Client: The target is a bacterial RelE/ParE family toxin from a type II toxin-antitoxin system. Its site combines a helical face with a neighbouring strand.

Target sequence: MTQAWQVVFYELPSGRCPVAEFITAQSKSDQALILAELDELQAFGPFPRGNKLRPLRGRLWELRFRGSRCPYRFLFFRASERKIVVVHAFCKQSRKTPQRDLELALRRMREYLSRN

Starting minibinder: MSPEIWAKRLEKVDKAKNEDELFKVMDEVVEERAKVQGSPLSEEQEKNMYSFAYTVLGEIFRSR

How are swaps in this binder judged?

Consultant: Each mutant is compared with the baseline, the best design so far. All structures and outcomes are computed predictions, unconfirmed by experiment.

Client: Take glutamate 59 to leucine with isoleucine 60 to glutamine, in helix 3. Both original residues touch target Thr24, and Glu59 also lies by target Ala20 and the like-charged Glu21.

Consultant: The mutant ranks about the same, so the baseline stays. Leu59 keeps the packing, while Gln60 only grazes the target. Relief from repulsion may offset looser contact.

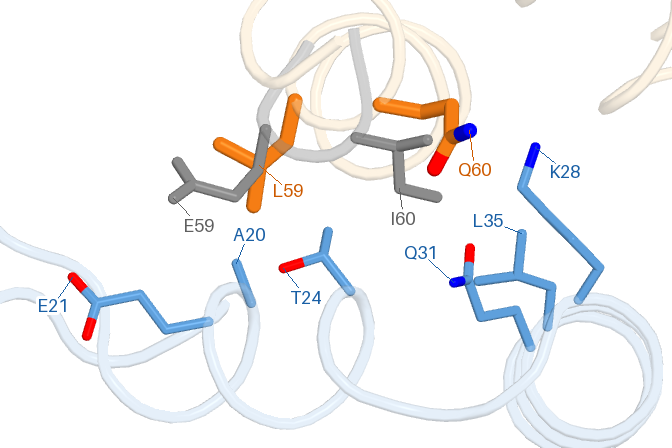
Glutamate 59 to leucine and isoleucine 60 to glutamine, with old side chains gray, new ones orange, and target residues, including Glu21 and Thr24, blue. Throughout, dashed lines are the polar contacts of just the one model drawn; the text counts only contacts that most of the models share.

Client: What about tryptophan 6 to phenylalanine? In helix 1, Trp6 rests on target Ala32, Leu35 and Ala36 and hydrogen-bonds to Asp39.

Consultant: Predicted binding is essentially unchanged, and the swap is dropped. Phe6 covers the same residues without the hydrogen bond, suggesting that the ring's packing matters more.

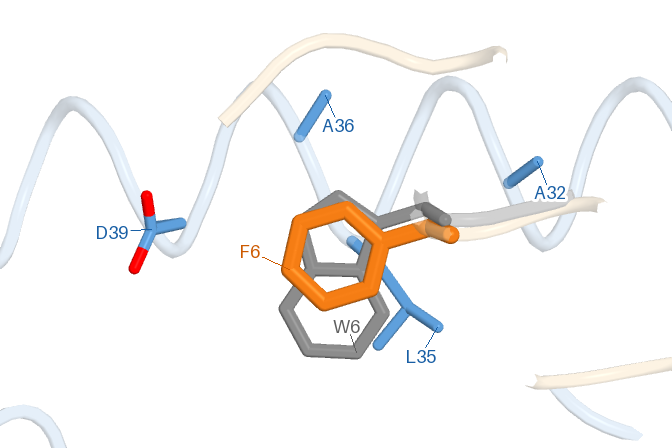
Tryptophan 6 to phenylalanine, beside target Leu35 and Asp39.

Client: And proline 3 to glutamine with glutamate 59 to aspartate? Pro3, in helix 1, touches target Leu33 and Ala36.

Consultant: The pair is predicted to impair binding. Gln3 bonds to target Ser29's backbone but leaves Ala36, and Asp59 loses target Thr24 while remaining negative. Either loss could contribute.

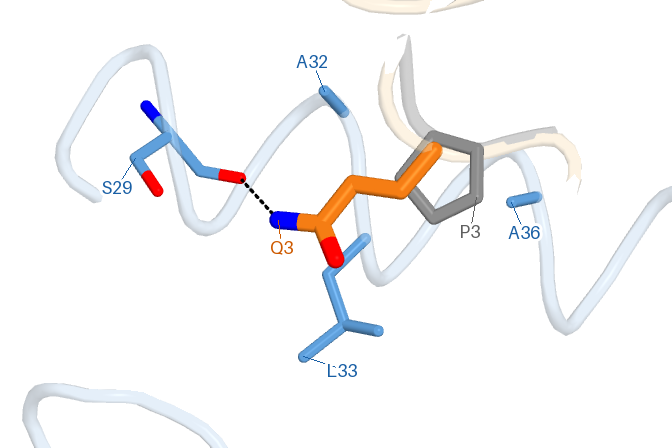
Proline 3 to glutamine, near target Ser29, Leu33 and Ala36.

Client: Consider arginine 33 to alanine with valine 56 to tryptophan. Arg33, in helix 2, forms a salt bridge with target Asp39; Val56 sits against target Phe9, Ile23 and Leu35.

Consultant: This ranks far lower, with no reliable placement of the binder. Removing the bridge, crowding a hydrophobic patch, or both could be responsible.

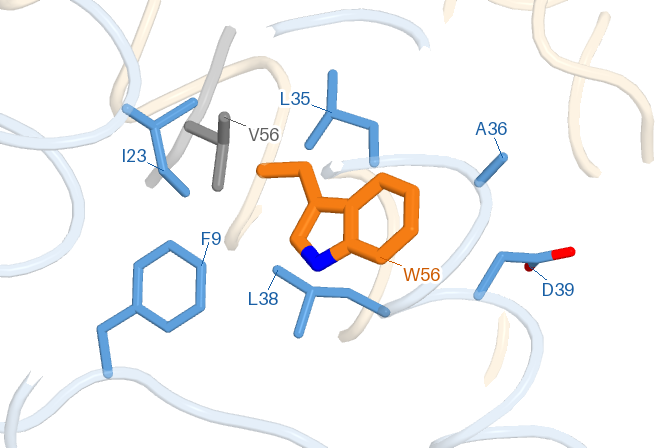
Valine 56 to tryptophan, by target Phe9, Ile23 and Leu35.

Client: How does phenylalanine 52 to valine fare? From helix 3, Phe52 contacts target Val7, Phe9, Leu38 and Gln42.

Consultant: The mutant is predicted to bind more weakly. Val52 retains only target Val7 and Gln42, and is probably too short to span the patch.

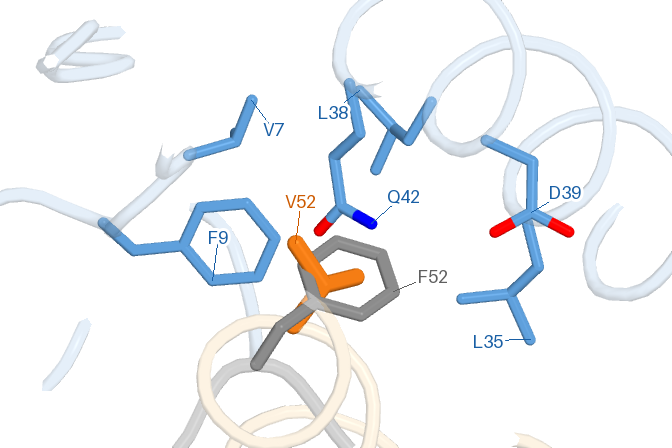
Phenylalanine 52 to valine, by target Val7, Phe9 and Leu38.

Client: What of serine 51 to aspartate with glutamate 59 to histidine? Ser51 has no lasting target contact, and Glu59 still sits near target Glu21.

Consultant: This ranks higher and becomes the baseline. His59 lies against target Ala20 and Glu21 and hydrogen-bonds to Thr24, while Asp51 stays unengaged. Trading repulsion for a hydrogen bond plausibly helps, though neither swap is isolated.

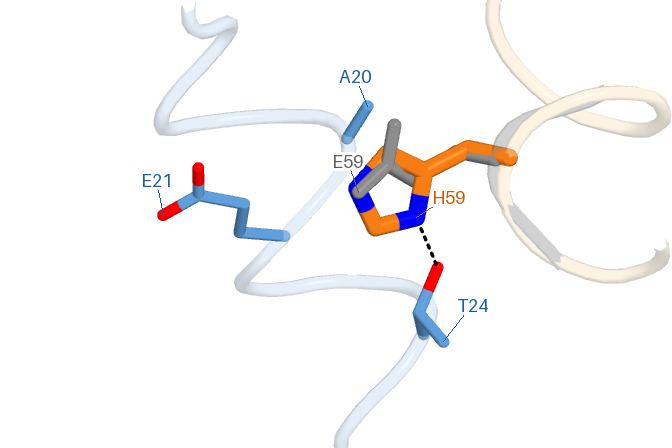
Glutamate 59 to histidine, beside target Ala20, Glu21 and Thr24.

Client: And proline 3 to asparagine with arginine 33 to leucine? Pro3 meets target Leu33 and Ala36; Arg33 meets target Asp39 and Ala43.

Consultant: They are predicted to diminish binding sharply, leaving the binder's position uncertain. Leucine cannot form the salt bridge, although losing proline may also matter.

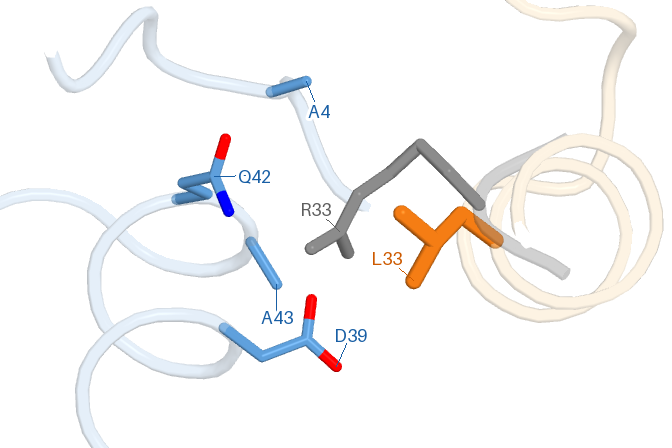
Arginine 33 to leucine, overlaid on the earlier pose near target Asp39.

Client: Take tryptophan 6 to phenylalanine with methionine 26 to isoleucine. Trp6 covers the patch around target Leu35; Met26, in helix 2, makes no consistent target contact.

Consultant: The pair is predicted to improve binding, and both carry forward. Phe6 keeps that patch, Ile26 stays off the target, and binder Glu44 and Gln45 gain contact with target Ala4. Phe6 alone is neutral on the earlier baseline, so Ile26 may help through internal packing, but the contacts don't settle it.

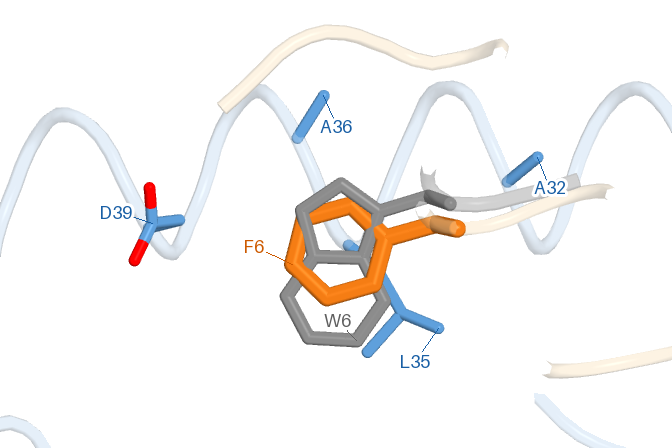
Tryptophan 6 to phenylalanine, against target Ala32, Leu35 and Ala36.

Client: What about glutamate 44 to methionine, where helix 3 touches target Ala4?

Consultant: It ranks about level, so Glu44 stays. Met44 merely brushes that alanine, suggesting this edge contributes little.

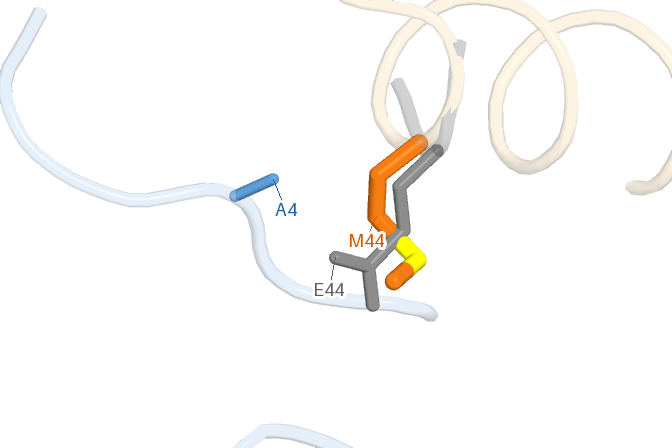
Glutamate 44 to methionine, near target Ala4.

Client: And isoleucine 60 to leucine? Ile60 rests on target Thr24.

Consultant: The mutant is predicted to bind far more weakly. Leu60 still touches that threonine, but binder His59 loses its packing and hydrogen bond there. The altered branching may displace this neighbour.

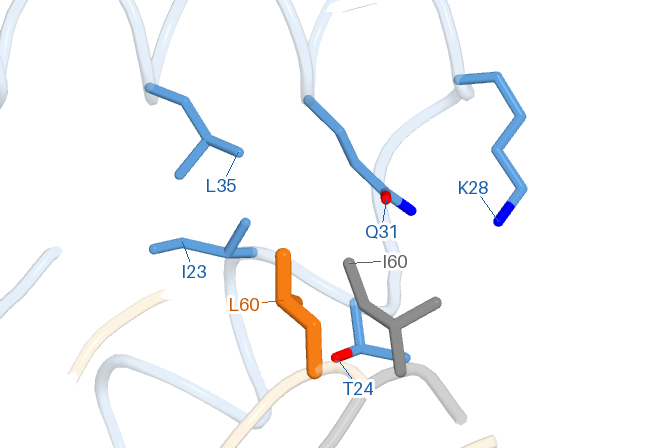
Isoleucine 60 to leucine, by target Thr24 and Gln31.

Client: Consider leucine 10 to valine with threonine 55 to isoleucine. Leu10, in helix 1, contacts target Gln31, Ala32 and Leu35; Thr55 contacts target Phe9.

Consultant: This ranks lower. Ile55 keeps its partner, but Val10 trades leucine's partners for target Lys28, and binder His59 loses its hydrogen bond. Valine's shorter reach is one possible cause.

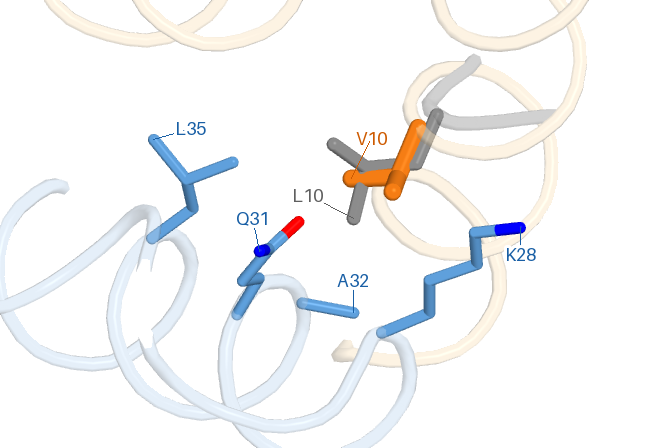
Leucine 10 to valine, near target Lys28 and Leu35.

Client: How about aspartate 51 to glutamate with leucine 57 to valine? The originals only skim target Gln6 and Leu35, respectively.

Consultant: Together they are predicted to impair binding greatly. Glu51 gains a hydrogen bond to target Gln6, but binder Phe52, Val56 and Ile60 all lose some packing. Perhaps Leu57 helps seat helix 3.

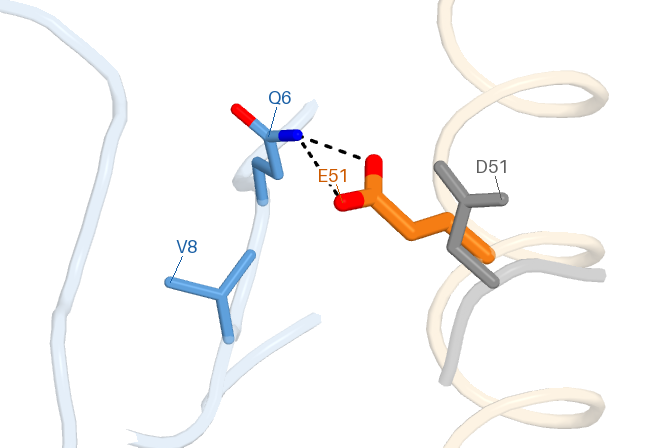
Aspartate 51 to glutamate, beside target Gln6 and Val8.

Client: And leucine 10 to lysine with leucine 57 to tyrosine? Both leucines meet target Leu35, the latter only faintly.

Consultant: The mutant ranks far lower and has no dependable docked arrangement. Burying a charge or forcing in a bulky ring could each disrupt the fit.

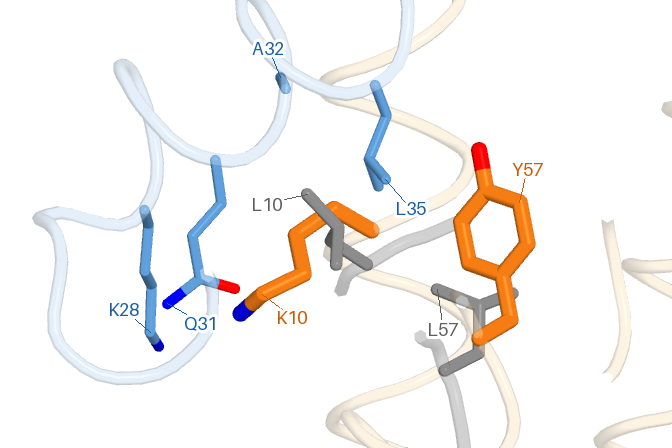
Leucine 10 to lysine and leucine 57 to tyrosine, near target Ala32 and Leu35.

Client: Take phenylalanine 52 to tyrosine with isoleucine 60 to lysine. Phe52 now touches target Phe9, Leu35, Leu38 and Gln42; Ile60 touches target Thr24.

Consultant: These are predicted to diminish binding severely. The binder shifts, Tyr52 bonds to the backbone of target Leu35 and Asp39, and Lys60 disengages. Accommodating either polar group may pull helix 3 out of place.

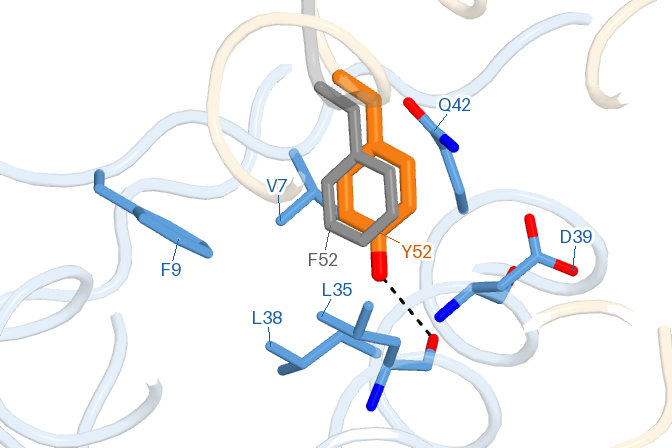
Phenylalanine 52 to tyrosine, by target Leu35, Leu38 and Asp39.

Client: What does leucine 10 to histidine do, at the contact with target Gln31, Ala32 and Leu35?

Consultant: It ranks far lower, and the binder cannot be placed with confidence. A polar ring probably suits this largely nonpolar surface poorly.

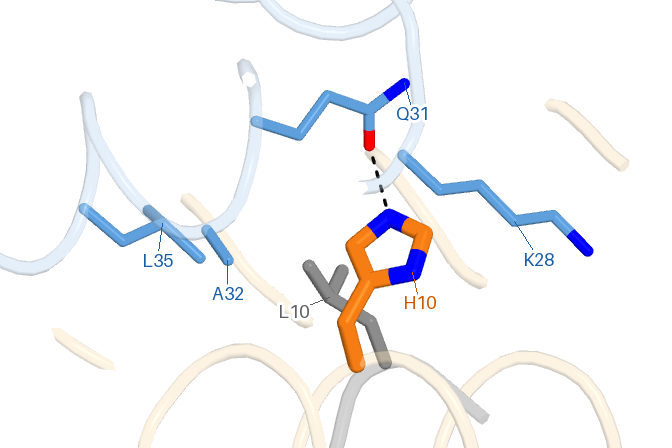
Leucine 10 to histidine, beside target Gln31, Ala32 and Leu35.

Client: And phenylalanine 52 to leucine, in the patch around target Phe9 and Leu38?

Consultant: This is predicted to boost binding and becomes the baseline. Leu52 contacts target Val7, Phe9, Leu38 and Gln42, and binder Asn48 gains a hydrogen bond to target Trp5's backbone. Leucine seems to offer the reach valine lacks while fitting more easily than a ring.

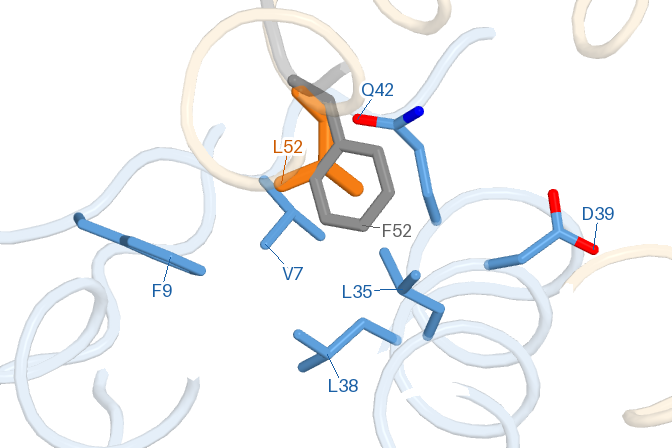
Phenylalanine 52 to leucine, among target Val7, Phe9 and Leu38.

Client: Consider asparagine 48 to glutamine with methionine 49 to threonine. Asn48 engages target Trp5, Gln6 and Gln42; Met49 lightly touches target Asp39 and Gln42.

Consultant: The mutant is predicted to bind much more weakly. The bond to target Trp5 disappears, and binder Met1 and Pro3 lose contacts. Glutamine may be too long for that bond, or threonine may unsettle the helix.

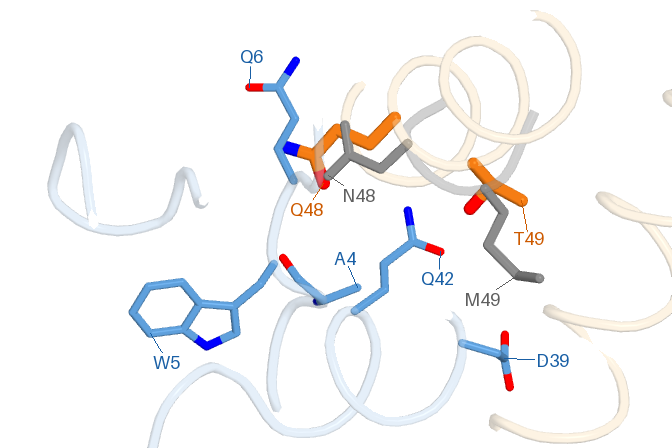
Asparagine 48 to glutamine and methionine 49 to threonine, near target Trp5, Gln6 and Gln42.

Client: What about arginine 33 to tyrosine with leucine 52 to asparagine? Arg33 pairs with target Asp39, and Leu52 fills the patch by target Phe9.

Consultant: This ranks far lower, with no trustworthy bound structure. Losing the charge pair and making a hydrophobic contact polar are both plausible causes.

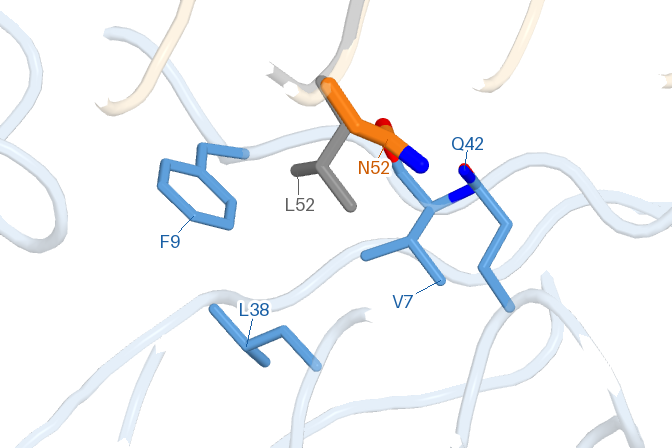
Leucine 52 to asparagine, overlaid on the earlier pose by target Phe9 and Leu38.

Client: Which design is best overall?

Consultant: The one carrying Phe6, Ile26, Asp51, Leu52 and His59. It ranks far higher than the start, with a confidently predicted interface.

Its sequence: MSPEIFAKRLEKVDKAKNEDELFKVIDEVVEERAKVQGSPLSEEQEKNMYDLAYTVLGHIFRSR

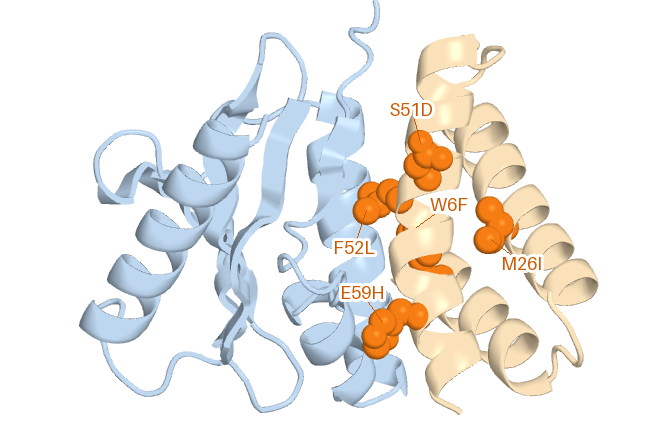
The final complex, with the target pale blue, the binder pale orange, and side chains that differ from the start as orange spheres.

Client: So what does this target want from a binder?

Consultant: The predictions favor closely fitted hydrophobic side chains on helices 1 and 3: an aromatic ring at 6 and leucine at 10 against target Ala32 and Leu35, leucine at 52 and valine at 56 by target Phe9, and isoleucine at 60 on target Thr24. Around these, they favor binder Arg33 paired with target Asp39, Asn48 bonded to the target's backbone, and histidine over an acid at 59, although the evidence for these and for Val56 comes from paired swaps.

They disfavor polar or undersized side chains at binder positions 10 and 52, and even leucine at 60. Every mutant replacing binder Arg33 or Leu57 also ranks far lower, always alongside another swap, so both are safer kept.